# Designing a minibinder for a four helix bundle protein from Lewinellaceae

The target is a four helix bundle protein from Lewinellaceae: MTADQLEARLIMFGVNCTLLTRRLPIEQYYDAKNAAHQLVRSASSPGFHYGETRAAESSRDFLHKLKLGLKELRESRNTLRYIYYLKYLPEEDVLALIRESTELIAIFTSSAKKVQMKMAS

The starting binder is: MKEEITEKLKRQARNALRRFKEDGLDKESAAQQILQAIVELKENGSSEDDIEFAIKIYAEVARS

All structures and binding outcomes here are computational predictions, not measurements.

## I38W

Problem: Does I38W do anything to binding at all?

Solution: Yes, it is predicted to weaken it greatly. Ile38, on the binder's second helix, rests against the target's Val15. With tryptophan there, the model cannot place the binder confidently. The indole ring is probably too bulky for the space isoleucine fills.

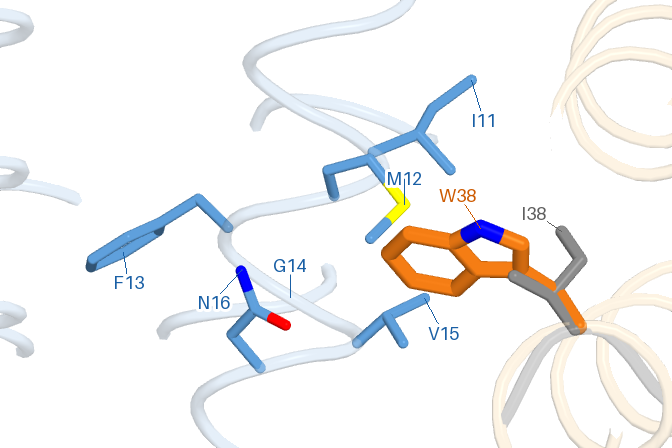
I38W laid onto the parent's pose near the target's Met12, Val15 and Asn16, with the old side chain gray, the new one orange and target residues blue. Dashes in these pictures mark polar contacts in a single prediction; some don't hold up in repeat predictions, and the text doesn't count them.

## V39I

Problem: Is V39I something I'd regret ordering?

Solution: Probably, since predicted binding gets worse. Valine and isoleucine at this second-helix position both touch the target's Val15, Thr18 and Leu19, so the contacts don't explain the loss. The extra carbon may crowd an already snug fit.

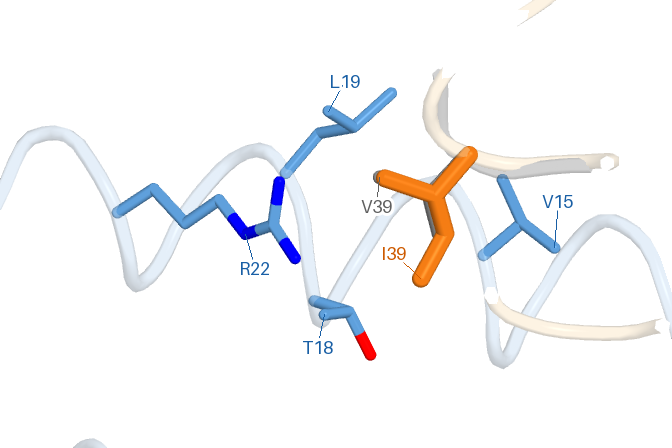
V39I beside the target's Val15, Thr18, Leu19 and Arg22.

## A59L

Problem: Does A59L help or harm binding?

Solution: It harms it, by prediction. Ala59, on the binder's third helix, only grazes the target's Glu7 and Ile11. Leucine makes fuller contact with both, and the binder's Glu40 gains a salt bridge to the target's Arg22. However, the binder's Ile55 loses its hold on the target's Ala8 and Ile11, suggesting that leucine props this helix away from the surface.

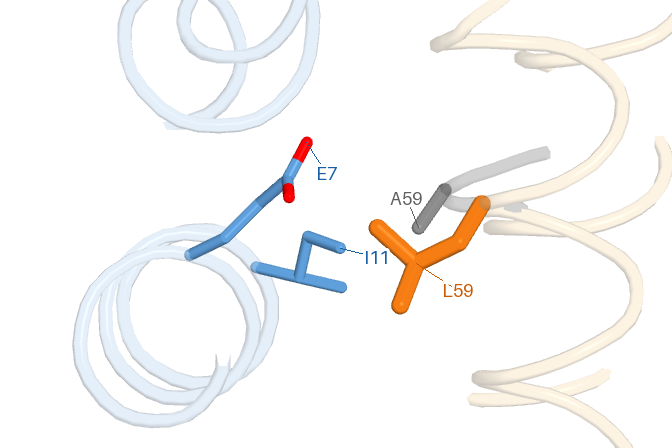
A59L beside the target's Glu7 and Ile11.

## Y58V

Problem: Is the Y58V variant likely to gain or lose affinity?

Solution: It is likely to lose a great deal. Tyr58 reaches from the binder's third helix to the target's Ile11 and Phe48, and the valine variant has no reliable predicted placement. Valine is hydrophobic but presumably too short to span that gap.

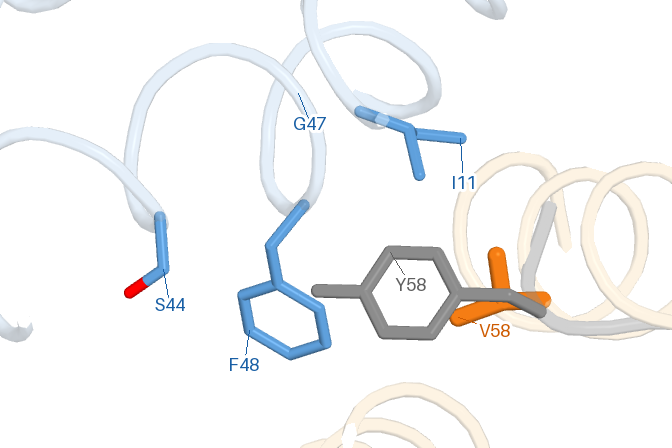
Y58V with the target's Ile11, Ser44, Gly47 and Phe48.

## R63L

Problem: Does R63L have any effect on binding?

Solution: Yes, modelled binding weakens sharply. Arg63, near the end of the binder's third helix, forms a salt bridge with the target's Glu7 but also lies near the target's positive Arg54. Leucine removes the charge, and the docking becomes uncertain. The attraction apparently matters more than the repulsion.

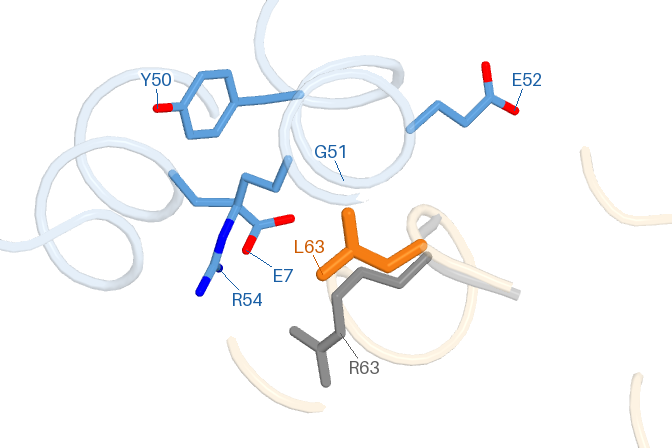
R63L laid onto the parent's pose near the target's Glu7, Gly51 and Arg54.

## I55E

Problem: Would I regret ordering I55E?

Solution: Probably, as binding is predicted to get much worse. The binder's Ile55 sits on the third helix against the target's Ala8, Ile11 and Met12. With glutamate, no trustworthy complex emerges. A carboxylate on this nonpolar patch would likely shed water without finding a charged partner.

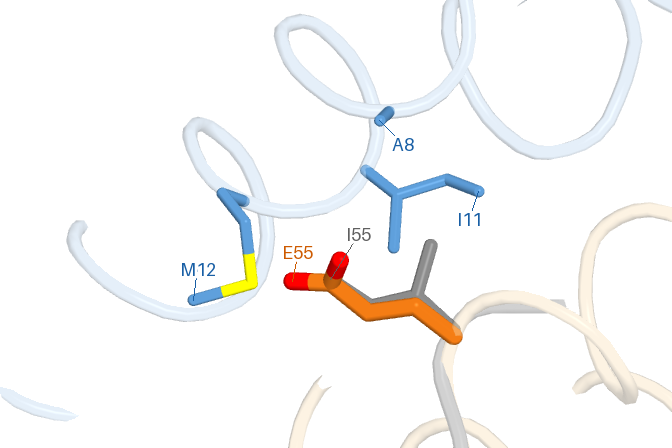
I55E facing the target's Ala8, Ile11 and Met12.

## A31R

Problem: Plainly put, does A31R help or harm?

Solution: It is expected to harm binding. Ala31, on the binder's second helix, touches the target's Phe48. Arginine keeps that contact and adds no salt bridge. The contacts leave the cause open, though a long, charged side chain may fit poorly where a methyl group suffices.

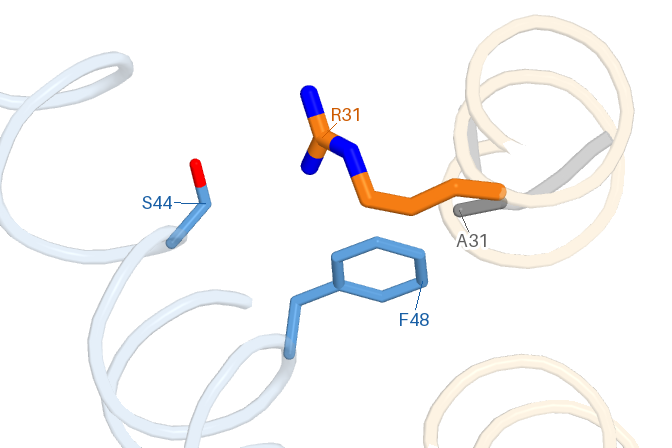
A31R near the target's Ser44 and Phe48.

## I55V

Problem: Should the I55V variant gain or lose affinity?

Solution: It is likely to gain affinity. Like isoleucine, the binder's Val55 meets the target's Ala8, Ile11 and Met12, so the gain doesn't come from new partners. Valine keeps the nonpolar character that glutamate lacked, and its smaller size may let the helix settle more comfortably. This variant becomes the parent.

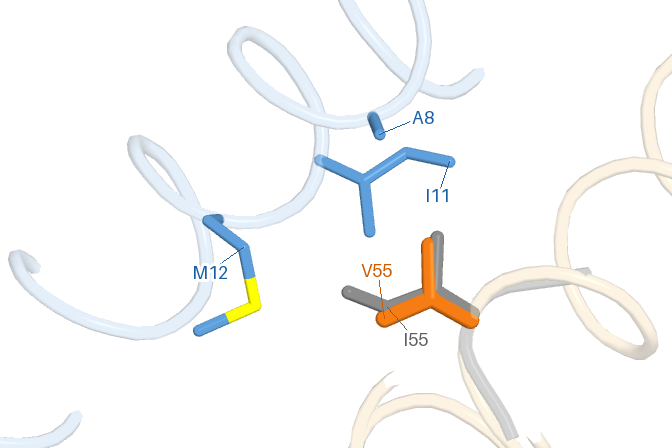
I55V against the target's Ala8, Ile11 and Met12.

## I51G

Problem: Does I51G do anything to binding?

Solution: Yes, it weakens predicted binding severely. In the parent, Ile51 on the third helix leans on the target's Met12, whereas glycine makes no lasting contact. Removing the side chain gives up hydrophobic contact, and glycine's flexibility may also loosen the helix.

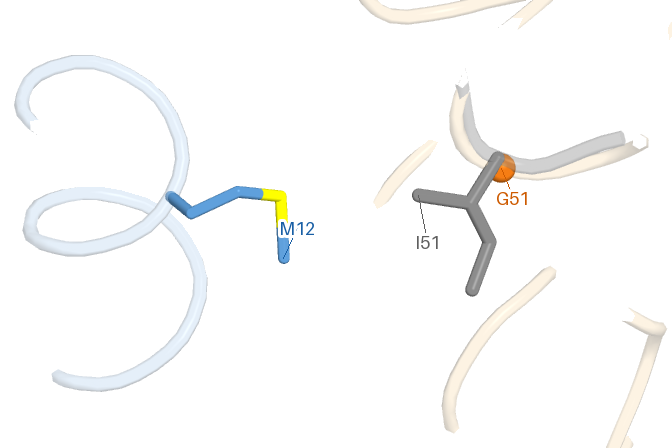
I51G next to the target's Met12.

## Y58H

Problem: Is Y58H an order I'd regret?

Solution: Probably, because computed binding gets worse. Histidine at binder position 58 still reaches the target's Ile11 and Phe48, as tyrosine does. Its smaller, more polar ring plausibly covers these hydrophobic side chains less well. Together with Y58V, this points to a preference for a large aromatic ring.

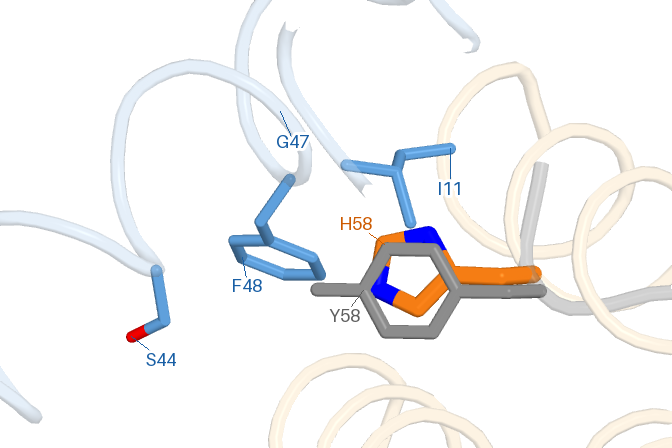
Y58H with the target's Ile11, Ser44, Gly47 and Phe48.

## E28R

Problem: Does E28R help or harm the binder?

Solution: It helps predicted binding. Glu28, early in the binder's second helix, lies against the target's Phe48, and so does arginine. The contacts alone don't settle why this is better, but a positive guanidinium group generally suits an aromatic face better than a carboxylate does. E28R joins I55V in the parent.

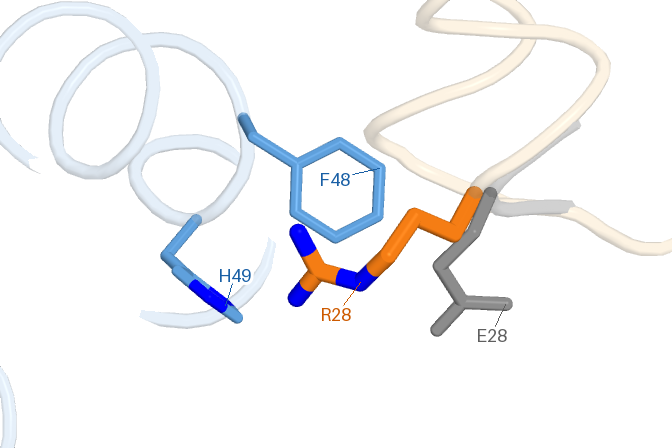
E28R beside the target's Phe48 and His49.

## D23E

Problem: Is the D23E variant likely to gain or lose affinity?

Solution: Likely neither; affinity probably holds. Position 23 is on the binder's first helix, where neither aspartate nor glutamate steadily touches the target. The binder's Lys42 loses contact with the target's Met12, at no evident cost. The parent keeps Asp23.

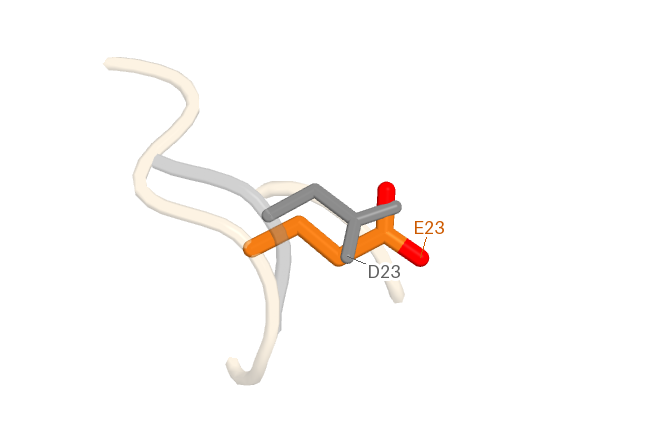
D23E, with no target residue close enough to be drawn.

## Y58V on the E28R/I55V parent

Problem: Does Y58V do anything to binding in this parent?

Solution: Yes, it is predicted to weaken it greatly. The binder docks differently, with its Val58 touching the target's Val15 in place of tyrosine's partners, Ile11 and Phe48. The ring seems to help set the binder's orientation, and the substitutions carried forward don't make up for its loss.

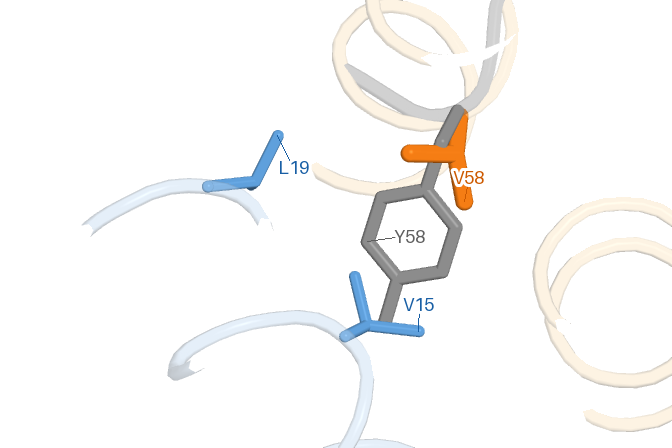
Y58V near the target's Val15 and Leu19, with the parent laid onto the variant's pose.

## A62L

Problem: Would I regret ordering A62L?

Solution: Probably, since modelled binding gets far worse. Alanine and leucine at this third-helix position both touch the target's Phe48, but contacts elsewhere suffer. The binder's Lys27 leaves the target's Phe48, and its Leu35 leaves the target's Val15. The hydrogen bond from binder Gln36 to target Arg22 also disappears. Leucine may act as a wedge that displaces the neighbouring helix.

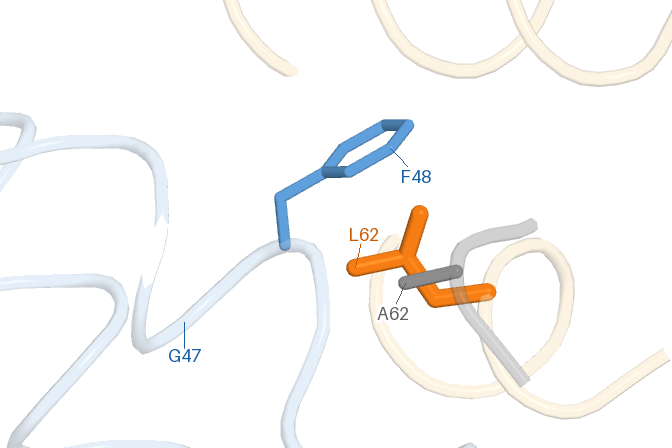
A62L beside the target's Gly47 and Phe48.

## K27E

Problem: Does K27E help or harm binding?

Solution: The prediction is that it harms it badly. Lys27, on the binder's second helix, lies along the target's Phe48 and forms a salt bridge with the target's Glu52. With glutamate, the model finds no dependable binding arrangement. Reversing the charge probably turns that attraction into repulsion.

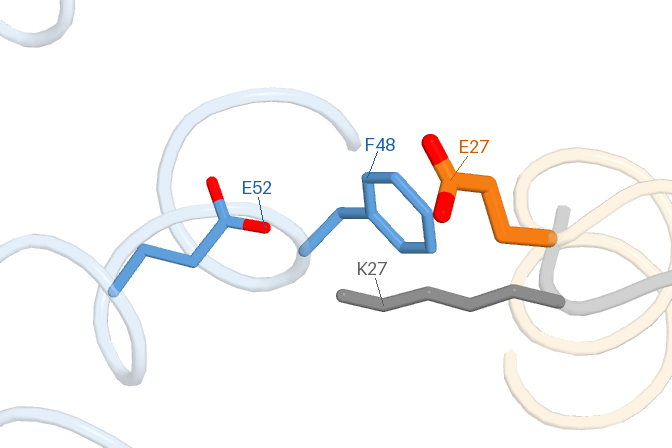
K27E laid onto the parent's pose near the target's Phe48 and Glu52.

## L35F

Problem: Is the L35F variant likely to gain or lose affinity?

Solution: It is likely to gain. Leu35, midway along the binder's second helix, touches the target's Val15. Phenylalanine keeps that contact and extends to the target's Gly14, Thr18 and Ser44. Glycine and serine take up little room, which probably leaves a hollow for the ring to fill. L35F is carried into the parent.

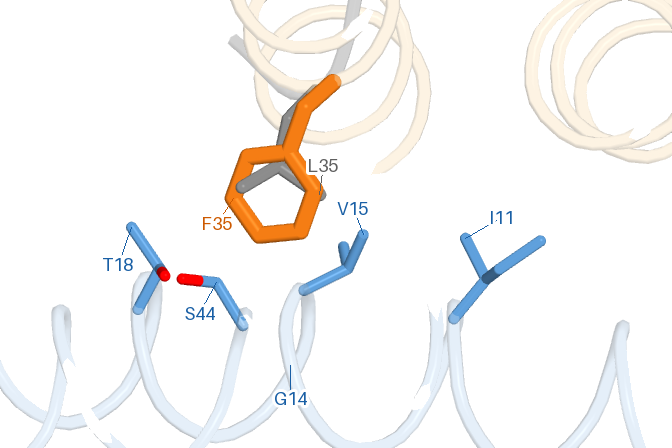
L35F among the target's Ile11, Gly14, Val15, Thr18 and Ser44.

## K42V

Problem: Does K42V change binding at all?

Solution: Not really, it is predicted to be neutral. Lys42, on the binder's second helix, touches the target's Met12 and Leu19, while valine reaches only Leu19. As with D23E, this link to Met12 appears dispensable, and lysine's charge seems to add little. The parent keeps Lys42.

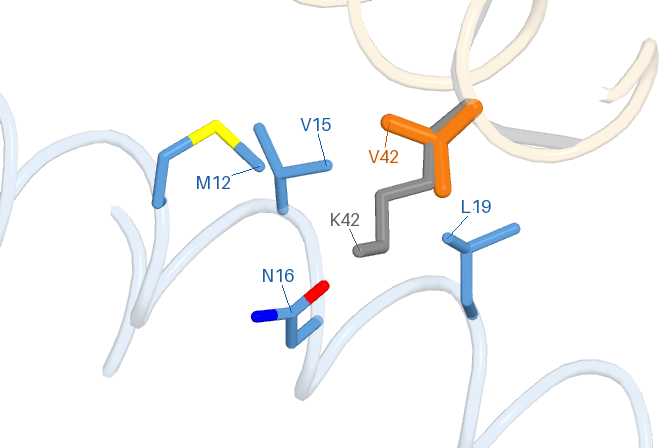
K42V near the target's Met12, Val15, Asn16 and Leu19.

## I51V

Problem: Is I51V something I'd regret ordering?

Solution: Not really; predicted binding is about the same. Valine at binder position 51 preserves isoleucine's contact with the target's Met12, which glycine lost. A modest hydrophobic side chain seems to be enough. The parent keeps Ile51.

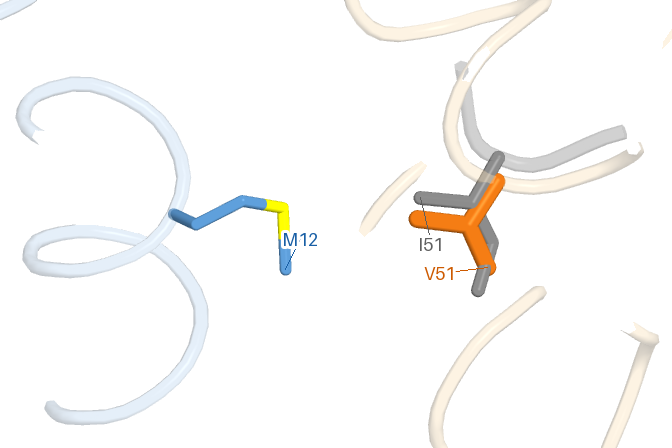
I51V next to the target's Met12.

## The resulting design

The best design is E28R/L35F/I55V. It is predicted to bind far better than the starting binder, with a confidently modelled interface.

Its sequence is: MKEEITEKLKRQARNALRRFKEDGLDKRSAAQQIFQAIVELKENGSSEDDIEFAVKIYAEVARS

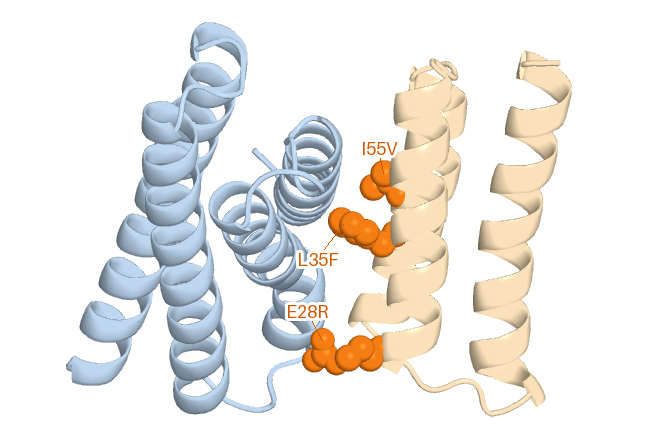
The whole complex, with the target pale blue, the binder pale orange and the side chains changed by E28R/L35F/I55V as orange spheres.

## What this target wants from a binder

The predictions favor a closely fitted hydrophobic centre, supplied by the binder's second and third helices. Large aromatic rings suit two binder positions: Phe35, over the target's Gly14 and Val15, and Tyr58, between the target's Ile11 and Phe48. Around them, compact aliphatic side chains do best. These are the binder's Ile38 and Val39 on the target's Val15, and its Val55 and either isoleucine or valine at 51 on the target's Met12.

At the edges, the models favor positive binder residues: Lys27 paired with the target's Glu52, Arg28 against its Phe48, and Arg63 paired with its Asp4 and Glu7. The binder's Gln36, Glu40 and Glu43 engage the target's Arg22, though none was substituted to test its importance. Binder positions 23 and 42 tolerate the changes tried.

The predictions argue against enlarging the binder's Ala31, Ala59, Ala62, Ile38 or Val39, shrinking its Tyr58, or removing the side chain at 51. They also disfavor a negative charge at binder position 55 and the loss of positive charge at 27 or 63. Added bulk looks useful only where the target has room for it.